# Substitutions in a minibinder for a Sporocytophaga ABC transporter

The target is an ABC transporter from Sporocytophaga, possibly a single domain of it.

Target sequence: MLEKDQAHISFEDAVKGIDYKTAGKSETIFPYNIWQLSSHIQFTQKDILEFCTNTKYQEPKWPDDYWPADTEPTIQQWQECLRNFKEDRNSFVNLIKDSSSNLLAPIPNGTGQNLLREAILICDHTAYHTGQIVLLRKLLRIW

Starting binder: QSLSDREILIAAAIVAVIATLIGDSDDPEEREEAIATARRKFDQYFGDAPDAEEQWEEPRRRYLQ

In silico complex, binder last:
Amino acid sequence: MLEKDQAHISFEDAVKGIDYKTAGKSETIFPYNIWQLSSHIQFTQKDILEFCTNTKYQEPKWPDDYWPADTEPTIQQWQECLRNFKEDRNSFVNLIKDSSSNLLAPIPNGTGQNLLREAILICDHTAYHTGQIVLLRKLLRIW
Amino acid sequence: QSLSDREILIAAAIVAVIATLIGDSDDPEEREEAIATARRKFDQYFGDAPDAEEQWEEPRRRYLQ
Repeated sequence: MLEKDQAHISFEDAVKGIDYKTAGKSETIFPYNIWQLSSHIQFTQKDILEFCTNTKYQEPKWPDDYWPADTEPTIQQWQECLRNFKEDRNSFVNLIKDSSSNLLAPIPNGTGQNLLREAILICDHTAYHTGQIVLLRKLLRIW
Repeated sequence: QSLSDREILIAAAIVAVIATLIGDSDDPEEREEAIATARRKFDQYFGDAPDAEEQWEEPRRRYLQ
């Protein structure tokens, strides 16, 4: 029946079944809602992918570019966030799978970072904020 | 030359991130793809080491069962 304990919940599992209205709900003690955390996860993954692949990469402006301006999403914003996360994950996975890629070679946009390091960063950052999403759902009594 | 402690950690990191990014599913085909990808990347760096099979097997078992 249950094949995994909850220690290995993916981002997509953590937001499964959440609509845009629920994503915009706030818990009074915690400064972010599910939408804000999800948007931040998606943006950060895209930023890392661009850093790894875009020869015209320009660093976004911390912190404002990394977080959404709106506290509540439209339905289109929510749906687009989920779609873009999936598409960008697939692009990053394809970069890893490419037989010609070198996980240990310096990325041209960086100062010594390699693709392995960026993959670790995606995994670490996504897992950290996914844990916050799961906690928020428990506080909202919707987990 | 056998893998150094640093190379063993790098090998484990490669297997772990591939398991997370590709193999985090109940789909047997995705798990098999993750194993194949992880093995190719491991071999790219460490496949010629005399202890390569030993050093591959431990993280494969831990992360990719």

All structures and binding outcomes here are computer predictions, not measurements.

## Round 1: p.Ala16Arg

Binder Ala16, in helix 1, makes no lasting contact with the target. Can arginine matter here?

Result: The substitution is expected to enhance affinity, and it enters the working design. Arg16 makes no lasting contact either. Binder Glu33 now also rests against target Lys97, but the contacts do not clearly explain the gain.

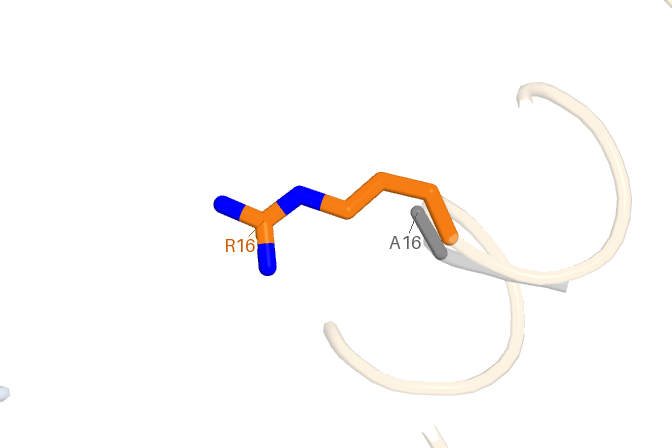
Close-up of p.Ala16Arg, old side chain gray and new one orange, with no target residues (otherwise blue) near enough to draw. These views use one predicted model apiece and draw its polar contacts as dashes; the text counts only contacts that most of the models share.

## Round 2: p.Ser2Pro

Binder Ser2 lies in the opening loop, without steady target contact. What does a rigid proline do?

Result: Predicted binding is essentially unchanged, so serine stays. Pro2 also leaves the target alone.

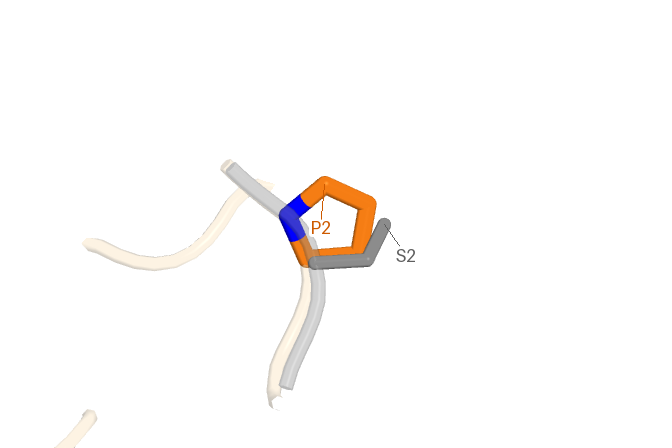
Close-up of p.Ser2Pro, with no target residue near enough to draw.

## Round 3: p.Ile14Phe

Ile14, in binder helix 1, sits against target Leu103 and Leu116. Would a larger hydrophobic side chain suit these leucines?

Result: This variant is expected to be a much weaker binder and is dropped. It cannot be reliably placed on the target. The rigid ring probably fits poorly where isoleucine sat.

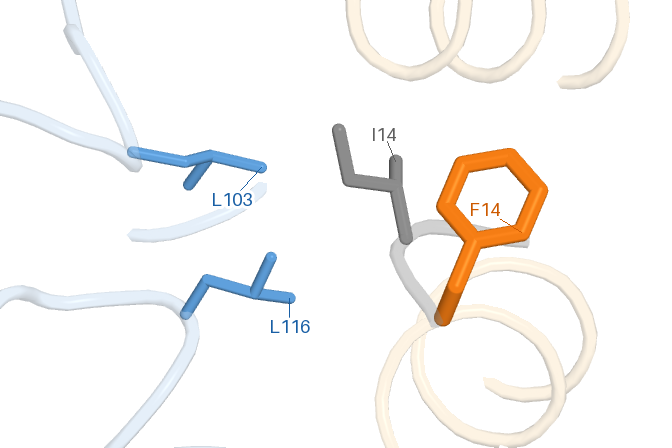
Close-up of p.Ile14Phe with target Leu103 and Leu116.

## Round 4: p.Ile14Ala + p.Gln44Ile

Binder Ile14 touches the same leucines, while Gln44 in helix 2 hydrogen-bonds to the backbone of target Ser101. What follows from shrinking the first and making the second hydrophobic?

Result: The pair falls far behind in the prediction and is discarded. No dependable complex emerges. Alanine may leave a cavity, and isoleucine's side chain cannot hydrogen-bond, so either could be responsible.

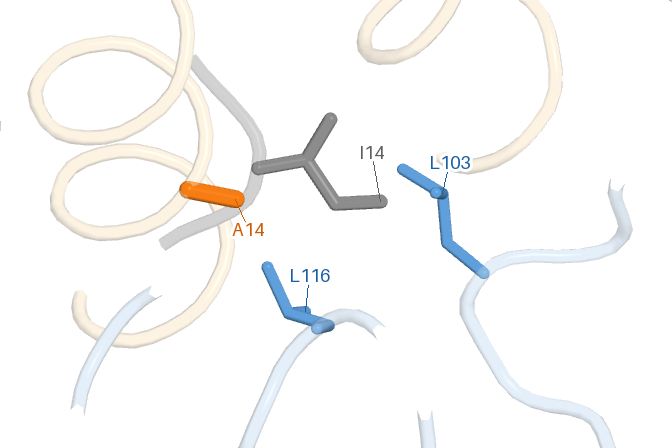
Close-up of p.Ile14Ala with target Leu103 and Leu116.

## Round 5: p.Lys41Asn

Binder Lys41, in helix 2, hydrogen-bonds to the backbones of target Ile96, Asp98 and Ser101 and to the Ser101 side chain, and leans on Leu103. Can asparagine do this job?

Result: The variant is predicted to bind far more weakly, so lysine remains. Asn41 keeps only the Leu103 contact. Elsewhere, binder Arg40 meets target Ser99, and binder Thr37 loses target Lys97. Lysine's long reach and charged amine probably suit the backbone oxygens in a way that short, neutral asparagine cannot.

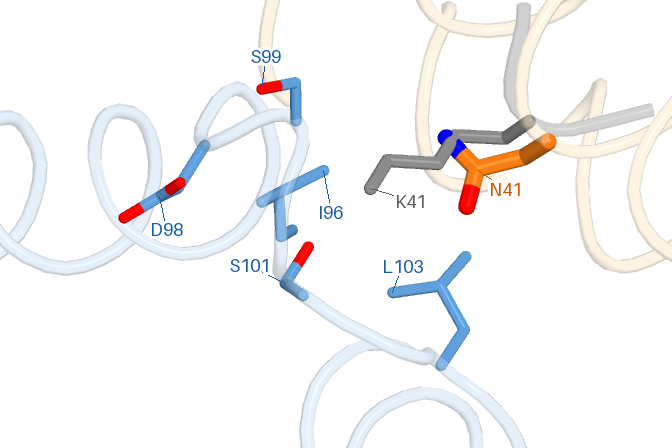
Close-up of p.Lys41Asn with target Ile96, Asp98, Ser99, Ser101 and Leu103.

## Round 6: p.Arg31Pro + p.Tyr45Leu

In binder helix 2, Arg31 has no steady target partner. Tyr45 hydrogen-bonds to target Asn102 and the Leu103 backbone, and touches Leu104. How do proline and leucine fare?

Result: Together they are expected to reduce affinity sharply, and neither is kept. Leu45 retains only Leu104, and Pro31 contacts no target residue. Target Arg89 loses binder Leu21 and gains a backbone hydrogen bond involving binder Asp24. Proline may distort the helix, so the lost tyrosine bonds need not be the cause.

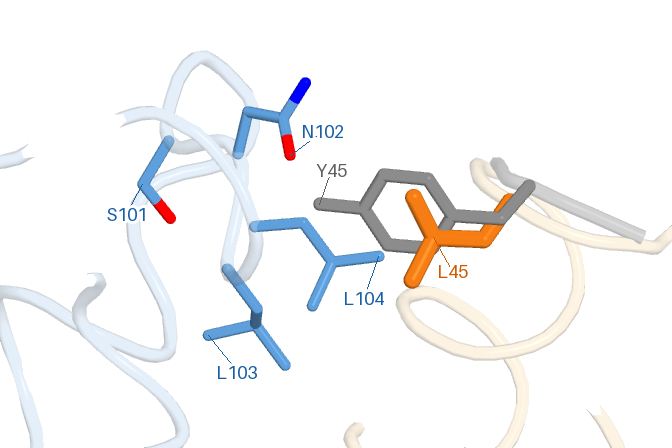
Close-up of p.Tyr45Leu with target Ser101, Asn102, Leu103 and Leu104.

## Round 7: p.Leu21Asn

Leu21, in binder helix 1, nestles against target Arg89, Phe92 and Cys123. Does a polar residue of similar size serve?

Result: A much weaker binder is expected, and leucine stays. The prediction settles on no trustworthy binding position. Burying an amide against this largely nonpolar surface is probably costly.

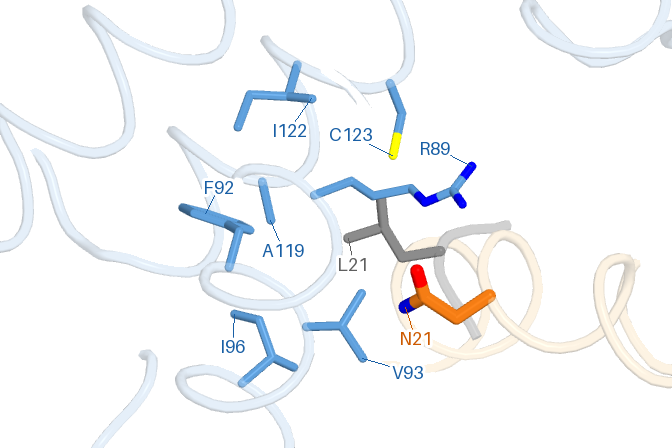
Close-up of p.Leu21Asn with target residues including Arg89, Phe92 and Cys123.

## Round 8: p.Glu33Asp + p.Gln55Val

Binder Glu33, in helix 2, lies against target Lys97 and forms a salt bridge with it. Gln55, in helix 3, has no lasting target contact. What do a shorter acid and a valine bring?

Result: The pair comes out ahead in the prediction, and both join the working design. Asp33 keeps the salt bridge without the extra packing, while Val55 stays off the target. A shorter acid may sacrifice less flexibility on binding, but neither substitution can be credited alone.

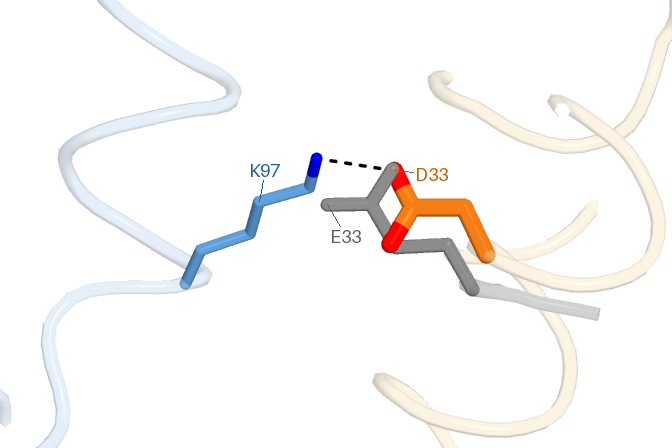
Close-up of p.Glu33Asp with target Lys97.

## Round 9: p.Ile14Val + p.Arg16Val

Binder Ile14 contacts target Leu103 and Leu116, whereas Arg16 has no steady partner. What happens with valine at both?

Result: Predicted affinity drops steeply, and the pair is rejected. Val14 still reaches both leucines and Val16 finds no partner, but binder Ile18 loses target Ile96. Looser packing, valine's low helix preference or the missing arginine could each contribute.

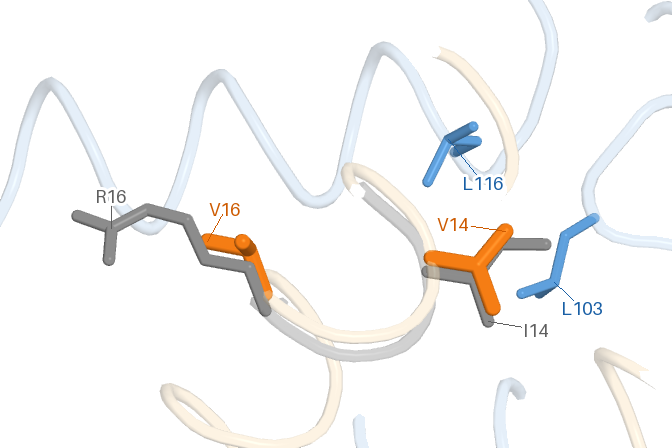
Close-up of p.Ile14Val + p.Arg16Val with target Leu103 and Leu116.

## Round 10: p.Thr37Val + p.Tyr45Ser

In binder helix 2, Thr37 only grazes target Lys97. Tyr45 hydrogen-bonds to target Asn102 and the Leu103 backbone, and lies against Leu103 and Leu104. How does the design respond to valine and serine?

Result: It is predicted to bind more tightly, and both substitutions are carried forward. Val37 settles against Lys97, while Ser45 merely brushes Asn102 and Leu104. Valine may suit the lysine's hydrocarbon stem, though its share is unknown. Tyrosine's hydrogen bonds appear dispensable here.

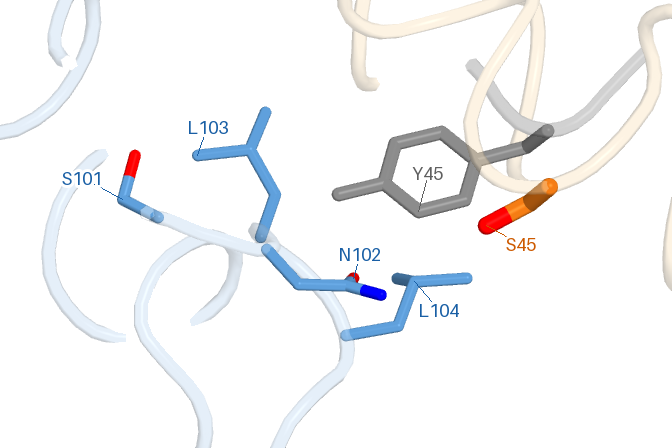
Close-up of p.Tyr45Ser with target Ser101, Asn102, Leu103 and Leu104.

## Round 11: p.Ile22Phe

Ile22, in binder helix 1, contacts target Val93 and Lys97. Is there room for a ring?

Result: The change is expected to reduce affinity, so isoleucine is retained. Phe22 keeps both partners and binder Lys41 gains packing against target Ile96, but binder Ala13 loses target Leu116. The extra bulk may nudge helix 1 out of place.

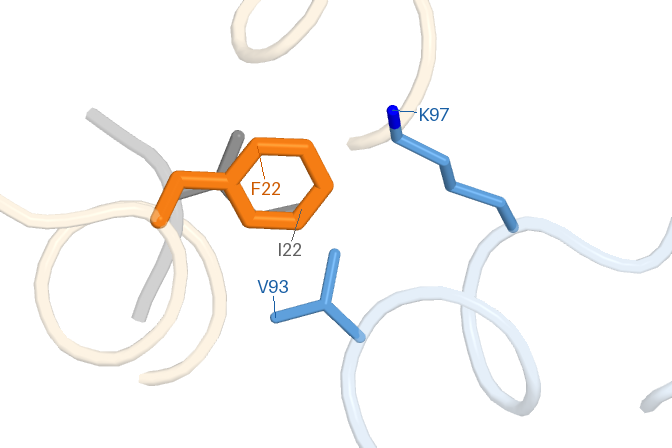
Close-up of p.Ile22Phe with target Val93 and Lys97.

## Round 12: p.Leu21Gln + p.Phe46Trp

Binder Leu21 sits against target Arg89, Phe92 and Cys123, and Phe46 in helix 2 skims target Leu104. What about a longer amide and a larger ring?

Result: The pair lands far behind in the prediction and is set aside. Its placement on the target is unreliable. As with asparagine, polarity at position 21 is a likely cause, although tryptophan may also interfere.

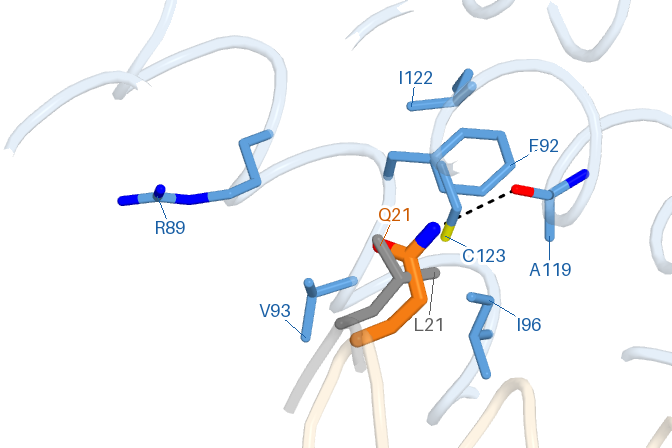
Close-up of p.Leu21Gln with target residues including Arg89, Phe92 and Cys123.

## Round 13: p.Arg16Phe + p.Ile22Thr

Binder Arg16 now faintly contacts target Leu2, and Ile22 meets target Val93 and Lys97. What comes of adding a ring at the first and a hydroxyl at the second?

Result: Much weaker binding is predicted, so the working design stands. Phe16 reaches target Cys123, while Thr22 keeps only Val93. Binder Val17 and Leu21 gain target Cys123 and Ala119 respectively, but binder Ile18 loses target Ile96. Helix 1 may have shifted, through either substitution.

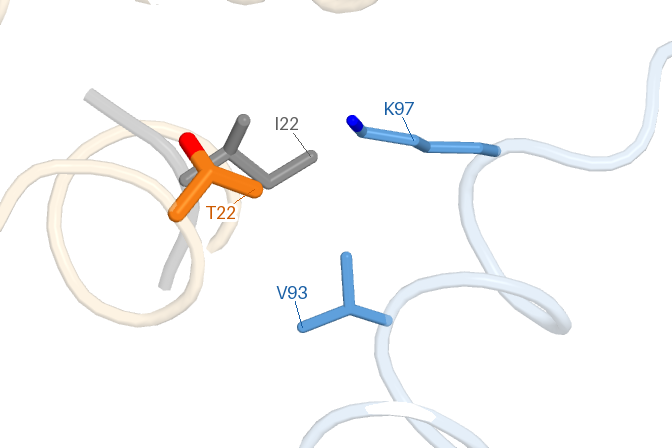
Close-up of p.Ile22Thr with target Val93 and Lys97.

## Round 14: p.Arg61Leu

Arg61, in binder helix 3, has no persistent target contact. Does exchanging its charge for leucine matter?

Result: The variant comes out about level in the prediction and is not adopted. Leu61 makes no persistent contact either, which probably explains the indifference.

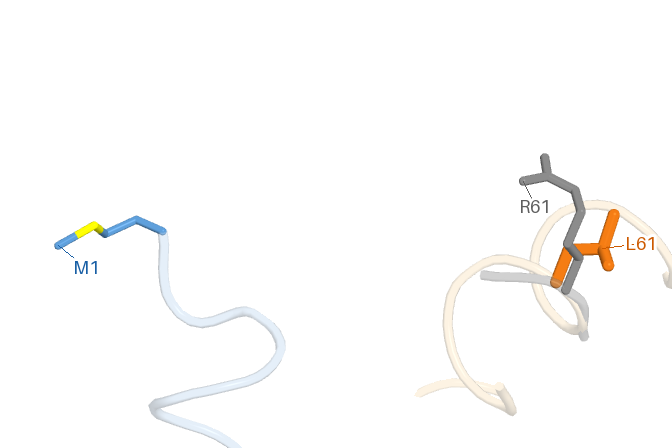
Close-up of p.Arg61Leu with target Met1.

## Round 15: p.Arg16Lys + p.Lys41Phe

Binder Arg16 grazes target Leu2. Binder Lys41 hydrogen-bonds to target Ile96, Asp98 and Ser101 and touches Leu103. Can lysine and phenylalanine stand in for them?

Result: This is expected to be a far weaker binder, and it is abandoned. Lys16 has no steady partner. Phe41 lies against target Ile96, Ser101, Asn102 and Leu103 without hydrogen bonds, and binder Ala13, Ile18 and Val37 lose their target contacts. Given round 5, the missing amine at position 41 is the likelier cause.

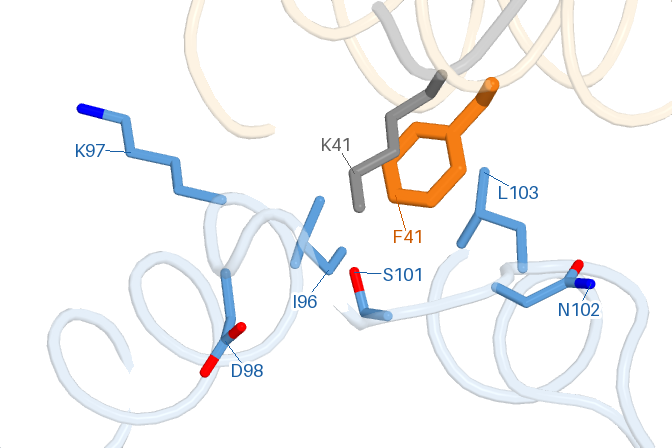
Close-up of p.Lys41Phe with target residues including Ile96, Asp98, Ser101 and Leu103.

## Round 16: p.Ser45Tyr + p.Val55Gln

Binder Ser45 lightly touches target Asn102 and Leu104, and Val55 has no steady partner. What does restoring both starting residues do?

Result: The reversal is predicted to bind more weakly, so serine and valine remain. Tyr45 regains its Leu103 backbone hydrogen bond and its packing against Leu103 and Leu104, while Gln55 stays off the target. The contacts do not explain the loss, and either position could be responsible.

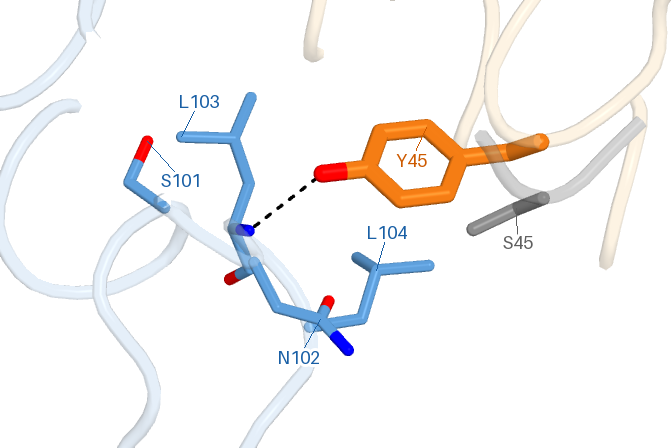
Close-up of p.Ser45Tyr with target Ser101, Asn102, Leu103 and Leu104.

## The final design

The best design is the one from round 10, carrying p.Ala16Arg + p.Glu33Asp + p.Thr37Val + p.Tyr45Ser + p.Gln55Val. It is predicted to bind far more tightly than the start, with a confidently modelled interface.

Final binder: QSLSDREILIAAAIVRVIATLIGDSDDPEEREDAIAVARRKFDQSFGDAPDAEEVWEEPRRRYLQ

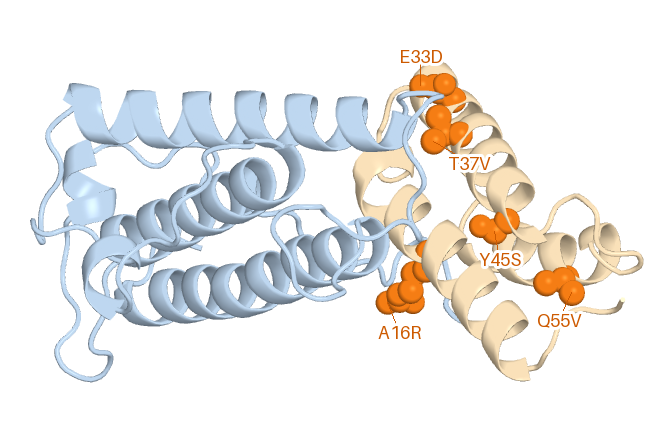
The whole final complex, target pale blue and binder pale orange, with side chains that differ from the start as orange spheres.

## What this target wants

The predictions favor an aliphatic face on binder helix 1. Ile14 meets target Leu103 and Leu116, Leu21 meets Arg89, Phe92 and Cys123, and Ile22 meets Val93 and Lys97. Binder Ile10, Ala13, Val17, Ile18 and Thr20 complete that face, though none is varied here.

On helix 2, they favor Lys41 for hydrogen bonding around target Ile96 to Ser101, with binder Arg40 and Gln44 also bonding to the target backbone. Binder Asp33 and Val37 engage the charge and probably the stem of target Lys97. Arg16 is favored despite little contact, while Ser45 and Val55 are supported only in combination with other changes.

The predictions argue against rings at binder positions 14 and 22, polar residues at 21 and replacing Lys41. Less certainly, they disfavor smaller residues at 14 and proline within helix 2. Extra contacts alone do not ensure tighter predicted binding.